The binder covers the N-terminal strand and neighbouring loops of its target, a pentapeptide repeat-containing protein from Frankiaceae. Every structure and effect described here is computed, not measured.

Target sequence: MKRSVTVLGRPPTCDGVPRADLTGANLTDAWLINADLAGAQLTGATLTGARLDGTNLSTAMGLTAAQVAAARGDAWTRLPNDMQRPGSWPPYDPSVDLLVEGS

Starting minibinder, 63 residues: PPHVTFVFPVEGYVLYLEQPAGDSEREQLRLFRRYRRAFLRFLRESGLPPREAVRAFAERLAQ

Modelled complex:
């Protein structure tokens, strides 16, 4: 079985903002672990089963609760401030270090 | 699934890498991290514009 490589994208349409354009992208079961998707356009993208461990989506555009609920995240996945984390994900924990002080 | 897709966004471009699935998630994660590190190093060292860098890296992987 051979490795397959695909490049998607287009020049940014926003003035001086180089963000990923994933409009309508099929990211089913894709691994986005530790990816920086801040400001990325995700309108219409399919995130079913996608691995979002450590992924930064804090300023992603067009992201819906349904997309997030269909995906898999971890304690370090960052979401837009107004978006509720799915109950199936571990509790949000912005620190990866084990804290001695019990918090 | 017979393969897994690794996705590496960079600015306005996204590199998709379909990789044959291994026997374990731990091995797949190790491979993912290795490709991610190689990709970021290539972007840094190549000096190419993002479009050209992603395409050049993709050509290397296709071999």
């Amino acid at each position: 079985m051979k490795r397959s490589v695909t490049v998607l994208g287009r020049p940014p349409t926003c003035d001086g903002v180089p963000r990923a354009d994933l409009t309508g992208a099929n990211l089913t079961d894709a691994w986005l672990i530790n990816a920086d998707l801040a400001g990325a356009q995700l309108t219409g993208a399919t995130l079913t089963g996608a691995r979002l461990d450590g992924t930064n989506l804090s300023t992603a555009m067009g992201l819906t609760a349904a997309q997030v609920a269909a995906a898999r995240g971890d304690a370090w996945t960052r979401l837009p401030n107004d978006m509720q984390r799915p109950g199936s994900w571990p509790p949000y924990d912005p620190s990866v270090d084990l804290l001695v002080e019990g918090s | 699934p017979p393969h897994v897709t690794f996705v590496f966004p960079v600015e306005g471009y996204v590199l998709y890498l379909e990789q044959p699935a291994g026997d374990s998630e731990r091995e797949q994660l190790r491979l993912f991290r290795r490709y991610r590190r190689a990709f970021l190093r290539f972007l840094r060292e190549s000096g190419l514009p993002p479009r050209e860098a992603v395409r050049a890296f993709a050509e290397r992987l296709a071999q």

The binder's second strand pairs with target S4, T6 and L8. Its first strand and first helix gather around target W31, while its second helix lies over target V5 and V7. Each round makes swaps in the best design so far, the incumbent.

Round 1. Adding P9I+V14A+Y16V should make predicted binding tighter. The smaller A14 and V16 keep their backbone hydrogen bonds but give up target L22 and L27, and both lie against target L8. I9 retains target L37 and loses A35. Small side chains may let the paired strands settle together, though no swap is tested alone. This becomes the incumbent.

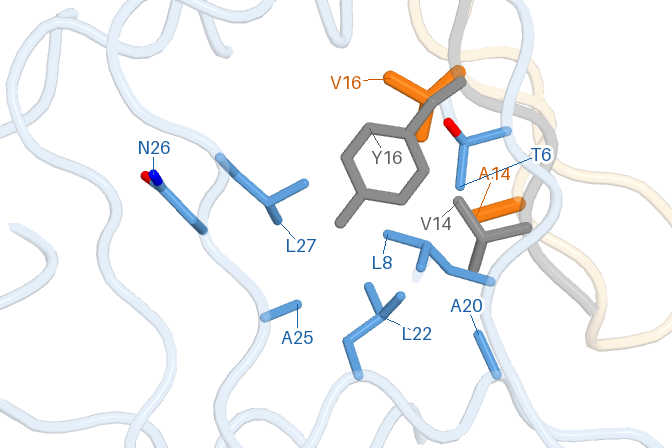
Y16V and V14A near target T6, L8, L22 and L27, with old side chains gray, new ones orange and target residues blue. Only one of the repeated predictions is pictured each time, with dashes for its possible hydrogen bonds; the description keeps to bonds found in a majority of the models.

Round 2. My guess from the model is that Y13I+L29Y strengthens binding. Position 13 only grazes the target before and after. Y29 keeps leucine's contact with target W31 and also reaches I33, while binder E25 gains a salt bridge to target R72. The broader ring may cover this hydrophobic patch better. Both swaps carry forward.

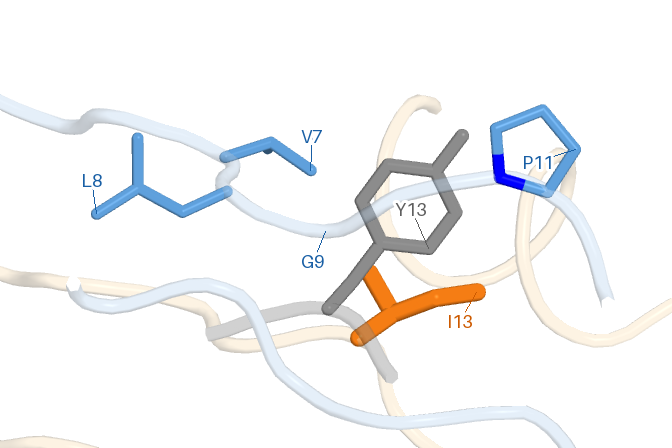
Y13I beside target V7, L8, G9 and P11.

Round 3. F6L+E18L+F32E+R51M appears to impair modelled binding. L6 and E32 still meet target W31, but binder positions 29 and 32 lose target I33, and binder V7 loses its backbone bond to W31. M51 drops a hydrogen bond to target G9, while L18 stays paired. A carboxylate against the hydrophobic patch is one plausible cost. The incumbent stays.

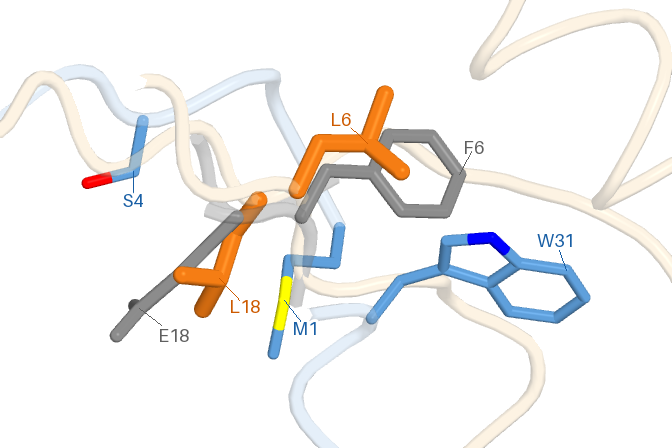
E18L and F6L with target M1, S4 and W31.

Round 4. The E11A+L17I+R55L+A62E variant probably binds more strongly, by prediction. Previously idle positions on the second helix engage: L55 rests on target V7, and E62 meets target V5 and hydrogen-bonds to its backbone. A11 and I17 behave like their predecessors. The added coverage seems to outweigh losses that include the bridge to target R72. This is the new incumbent.

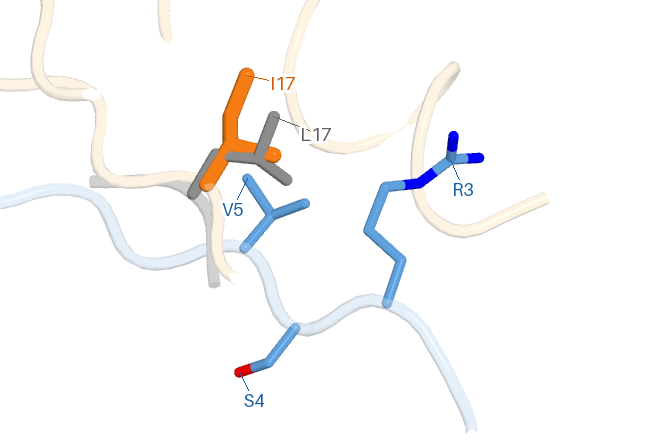
L17I alongside target R3, S4 and V5.

Round 5. With E25D+F32M+E62D added, binding is expected to be weaker. D25 preserves the salt bridge to target R51, and M32 still covers target W31 and I33. The shorter D62 loses its hydrogen bond and scarcely reaches target V5, while binder V54 leaves target V7. A looser second helix may be responsible. The swaps are dropped.

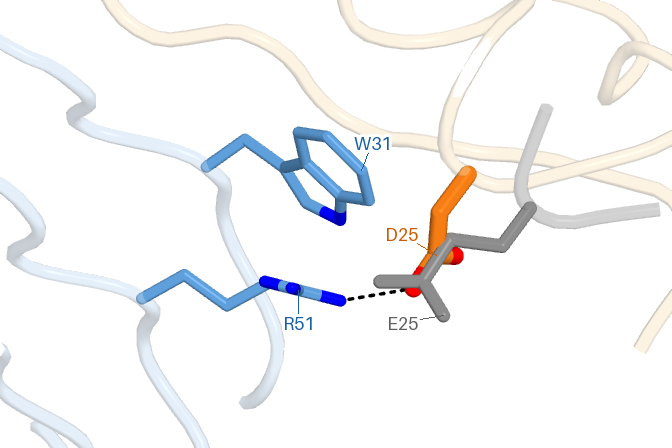
E25D next to target W31 and R51.

Round 6. My prediction is that E18R+Q19P+G22P+Q28R strengthens binding. R18 keeps the backbone bond to target S4, R28 stays on target W31, and P22 makes no steady contact. Packing against target R3 shifts from binder positions 17 and 19 to P20, and binder V4 regains target W31. The prolines may stiffen the loop in a useful shape. All four swaps are kept.

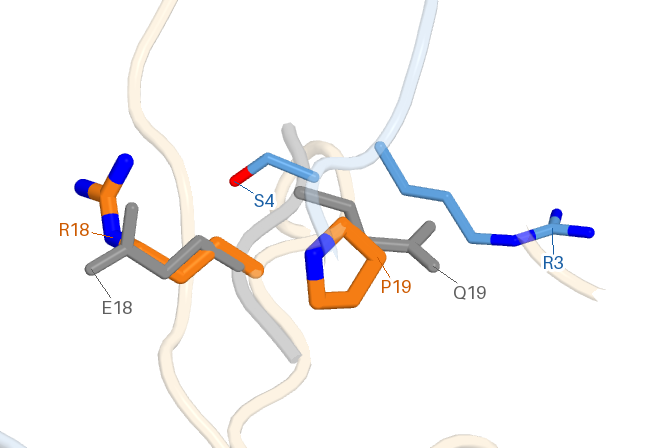
E18R and Q19P by target R3 and S4.

Round 7. V4L+I13Y+R60E appears to improve computed binding. Restored Y13 spreads across target V7, G9 and R10, where isoleucine met only R10. L4 stays on target W31, and E60 skims target R3. Elsewhere, binder Y29 gains a hydrogen bond to target R51, and A58 meets target V5. Tyrosine's return hints that round 2 owed more to L29Y. This variant takes over.

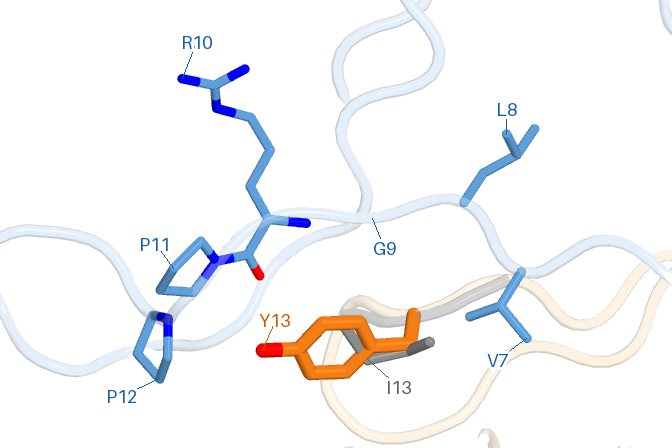
I13Y against the target stretch from V7 to P12.

Round 8. The L4Y+A14F+E25Q+V54F variant probably binds far less strongly, as modelled. It cannot be placed reliably, so only the old contacts offer clues. A14 sits against target L8 within the strand pairing, where a phenyl ring may not fit. Q25 also removes the charge that paired with target R51, and F54 could crowd target V7. The incumbent stands.

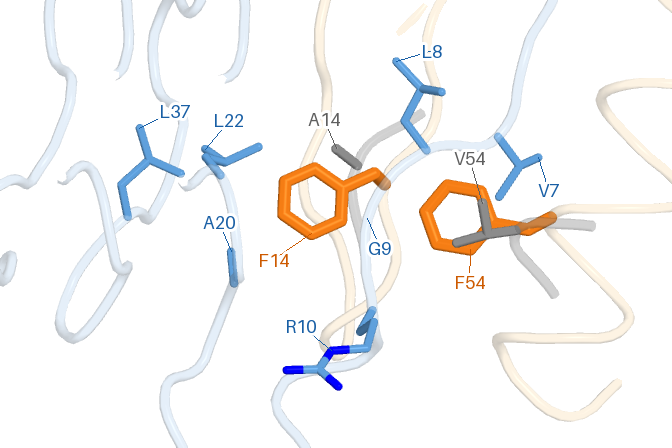
A14F and V54F among target V7, L8, A20, L22 and L37.

Round 9. Adding T5W+V7E+A14L+I17L should make predicted binding much weaker. No dependable arrangement emerges. In the incumbent, binder T5 and V7 bond to the backbone of target W31 and lie against A30 and L32. Bulk at 5 or charge at 7 could disturb that pairing, and position 14 is again enlarged. Nothing is kept.

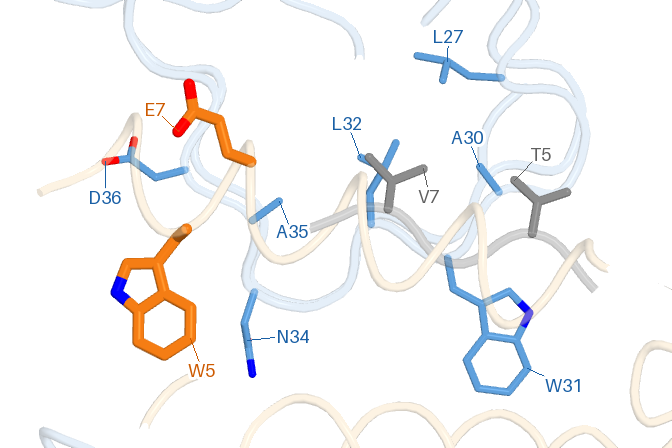
T5W and V7E, laid onto the earlier design's pose, near target A30, W31 and L32.

Round 10. I expect that F6V+A14D+P20Q+F32L greatly weakens binding. The model finds no trustworthy docking. D14 would put a charge beside target L8, which is costly if water is excluded. The swaps also remove aromatic rings from around target W31 and the proline lying on target M1 and R3, so the blame cannot be divided. The incumbent remains.

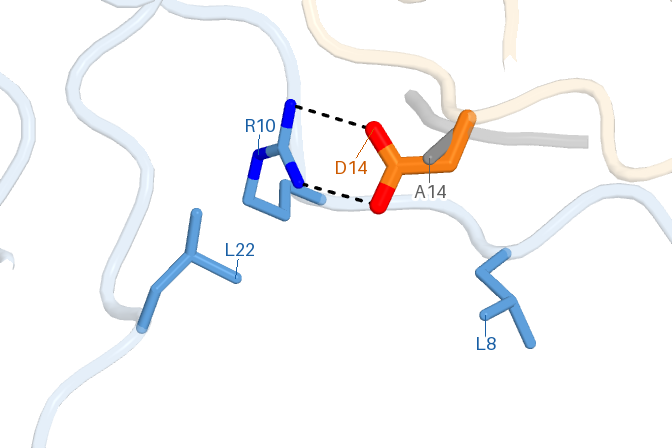
A14D with target L8, R10 and L22.

Round 11. G12D+V16Y+R28Y+R37N appears to impair predicted binding severely, leaving the binder's position uncertain. G12 lies close to target L8 through R10 and P18 through D21, perhaps with no room for aspartate. Y28 alters a contact with target W31, while position 37 had none. The starting design accommodated Y16, so its bulk alone is an incomplete explanation. These swaps are discarded.

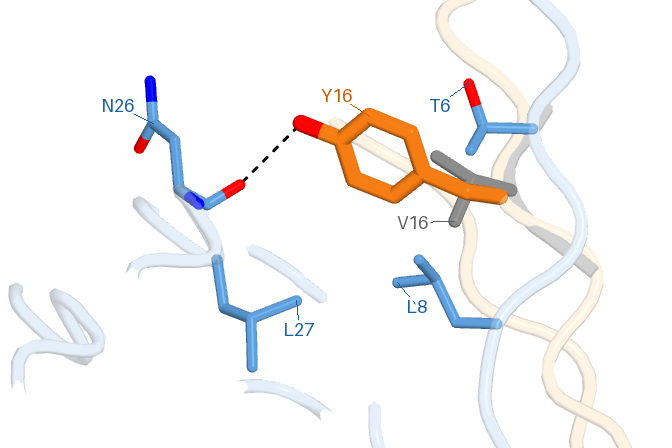
V16Y facing target T6, L8, N26 and L27.

Round 12. The P2R+V10R+R34E+E62M variant probably binds more strongly, the model suggests. R2 newly reaches target M1, and M62 offers target V5 a nonpolar partner in place of glutamate. Binder R10 and E34 make no steady contact. Binder Y35 gains a hydrogen bond to target R3, and binder R51 meets target P12, although A14, V54 and A58 lose packing. No single cause stands out. This becomes the incumbent.

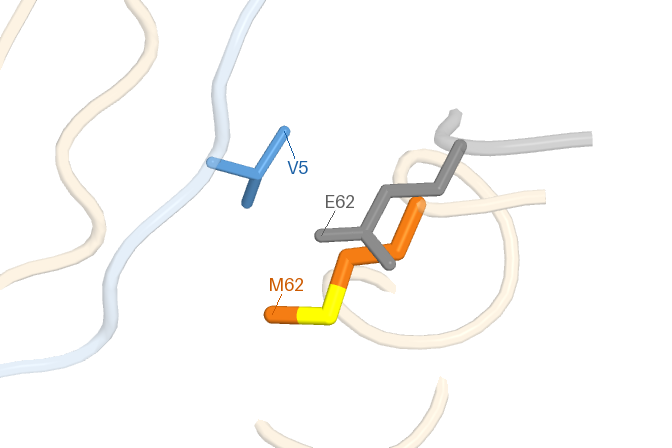
E62M beside target V5.

Round 13. Adding L15Q+R18E should make computed binding far weaker, with no reliable placement. E18 paired with target S4 in earlier designs, which points suspicion toward Q15. L15 only brushes target V5 through V7, so direct contacts explain little; leucine may instead support the binder's own fold. The incumbent is unchanged.

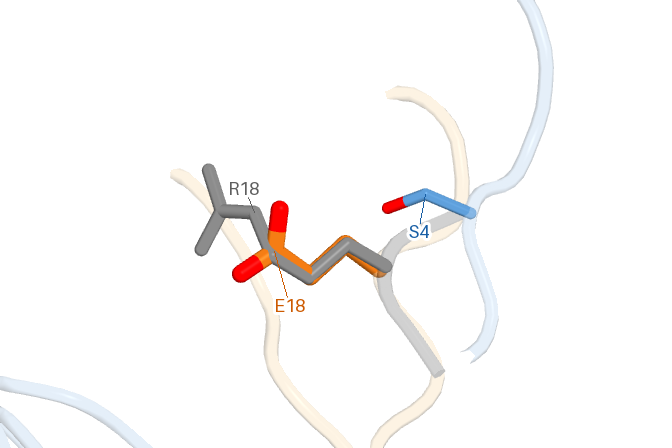
R18E opposite target S4.

Round 14. My guess from the prediction is that R2V+L15M+Y29V+A58V weakens binding sharply. The complex is too uncertain to show new contacts. V29 cannot supply tyrosine's hydrogen bond to target R51 and offers less surface to W31, while V2 may fall short of target M1. The other swaps could also contribute. None carries forward.

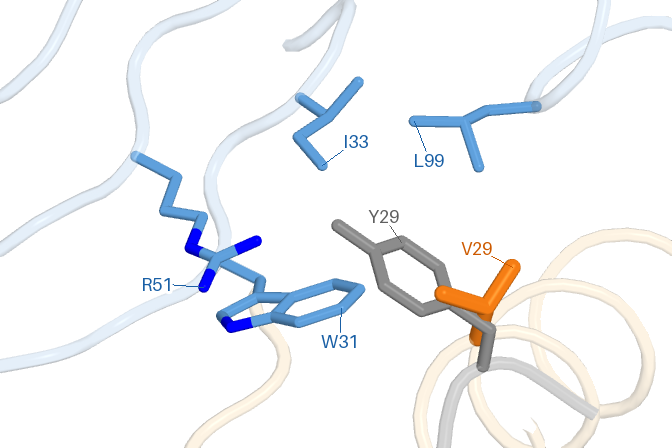
Y29V near target W31, I33 and R51.

Round 15. H3E+R18T+R51D+L55R appears to impair modelled binding greatly. E3 loses histidine's contacts with target M1 and K2, D51 leaves target P11 and P12, and R55 hardly reaches target V7. T18 preserves the backbone bond to target S4. Strand pairing thus seems insufficient when the flanking side chains let go. The incumbent holds.

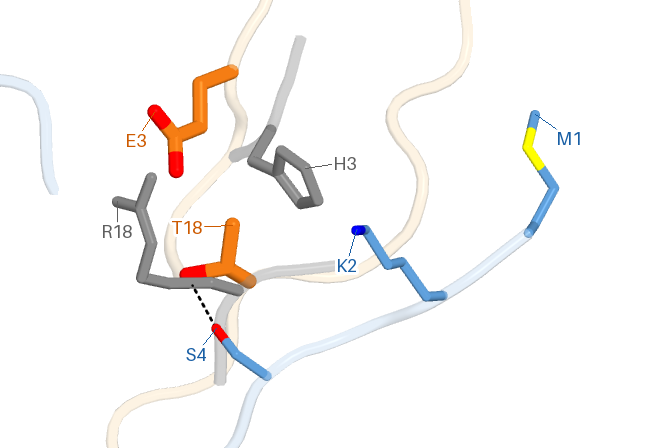
R18T and H3E with target M1, K2 and S4.

Round 16. The E25F+A58V+L61Q variant is predicted to bind less strongly. F25 lies against target W31 and R51 but forfeits the salt bridge, and binder Y29 loses its hydrogen bond to that arginine. V58 gains packing with target V5 and V7, and Q61 adds a hydrogen bond to target R3. Those gains apparently fail to repay the lost polar pairing. The swaps are set aside.

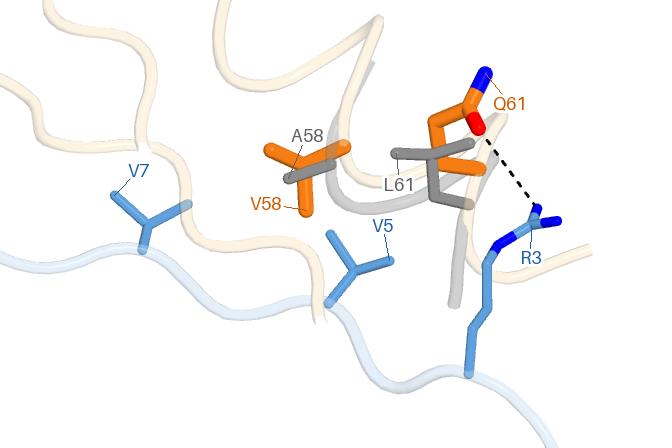
L61Q and A58V over target R3, V5 and V7.

Round 17. Adding Y29L+F42H+M62E should make predicted binding weaker. L29 only skims target W31 and cannot hydrogen-bond to target R51. E62 still meets target V5, and position 42 remains off the interface. The lost tyrosine is the most visible explanation, though it is not isolated. The incumbent stays.

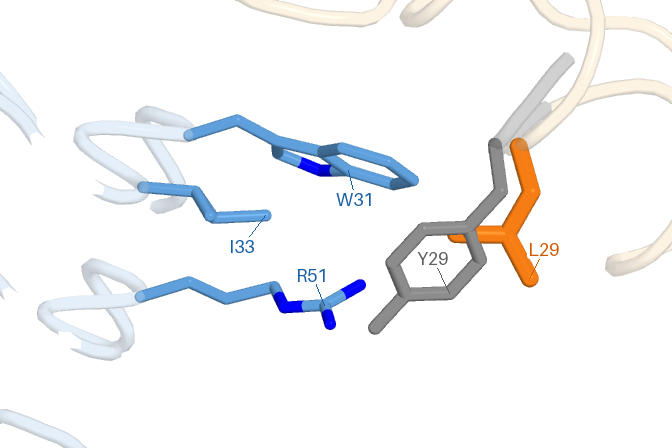
Y29L beside target W31, I33 and R51.

The best design overall comes from round 12 and carries the swaps of rounds 1, 2, 4, 6, 7 and 12, with position 13 back at tyrosine. Its interface is confidently modelled, and it is predicted to bind far better than the start.

Final sequence: PRHLTFVFIRAGYALVIRPPAPDSERERYRLFREYRRAFLRFLRESGLPPREAVLAFAEELMQ

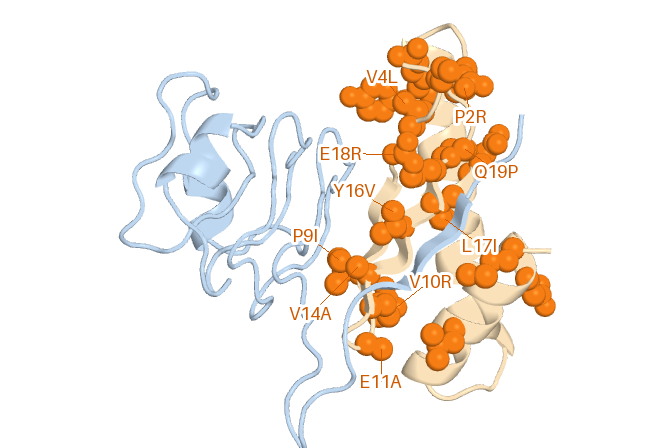
The whole final complex, with the target pale blue, the binder pale orange and side chains that differ from the start as orange spheres.

The predictions favor a binder that pairs backbones in two places: positions 14, 16 and 18 with target L8, T6 and S4, and positions 5 and 7 with target W31. Small nonpolar residues suit 14 and 16. Around target W31 they favor aromatic F6, Y29 and F32, with Y29 and an acidic E25 holding target R51. Binder Y13 and nonpolar L55, L61 and M62 cover target V7 and V5, while R2, H3 and P20 meet the target's N-terminus and binder R51 lies along target P11 and P12.

The predictions disfavor bulk or charge at binder position 14, acids at 7, 12 and 32, polar replacements for L15 or L55, and loss of the polar partners of target R51. Each of these cautions is an inference from swaps made in combination.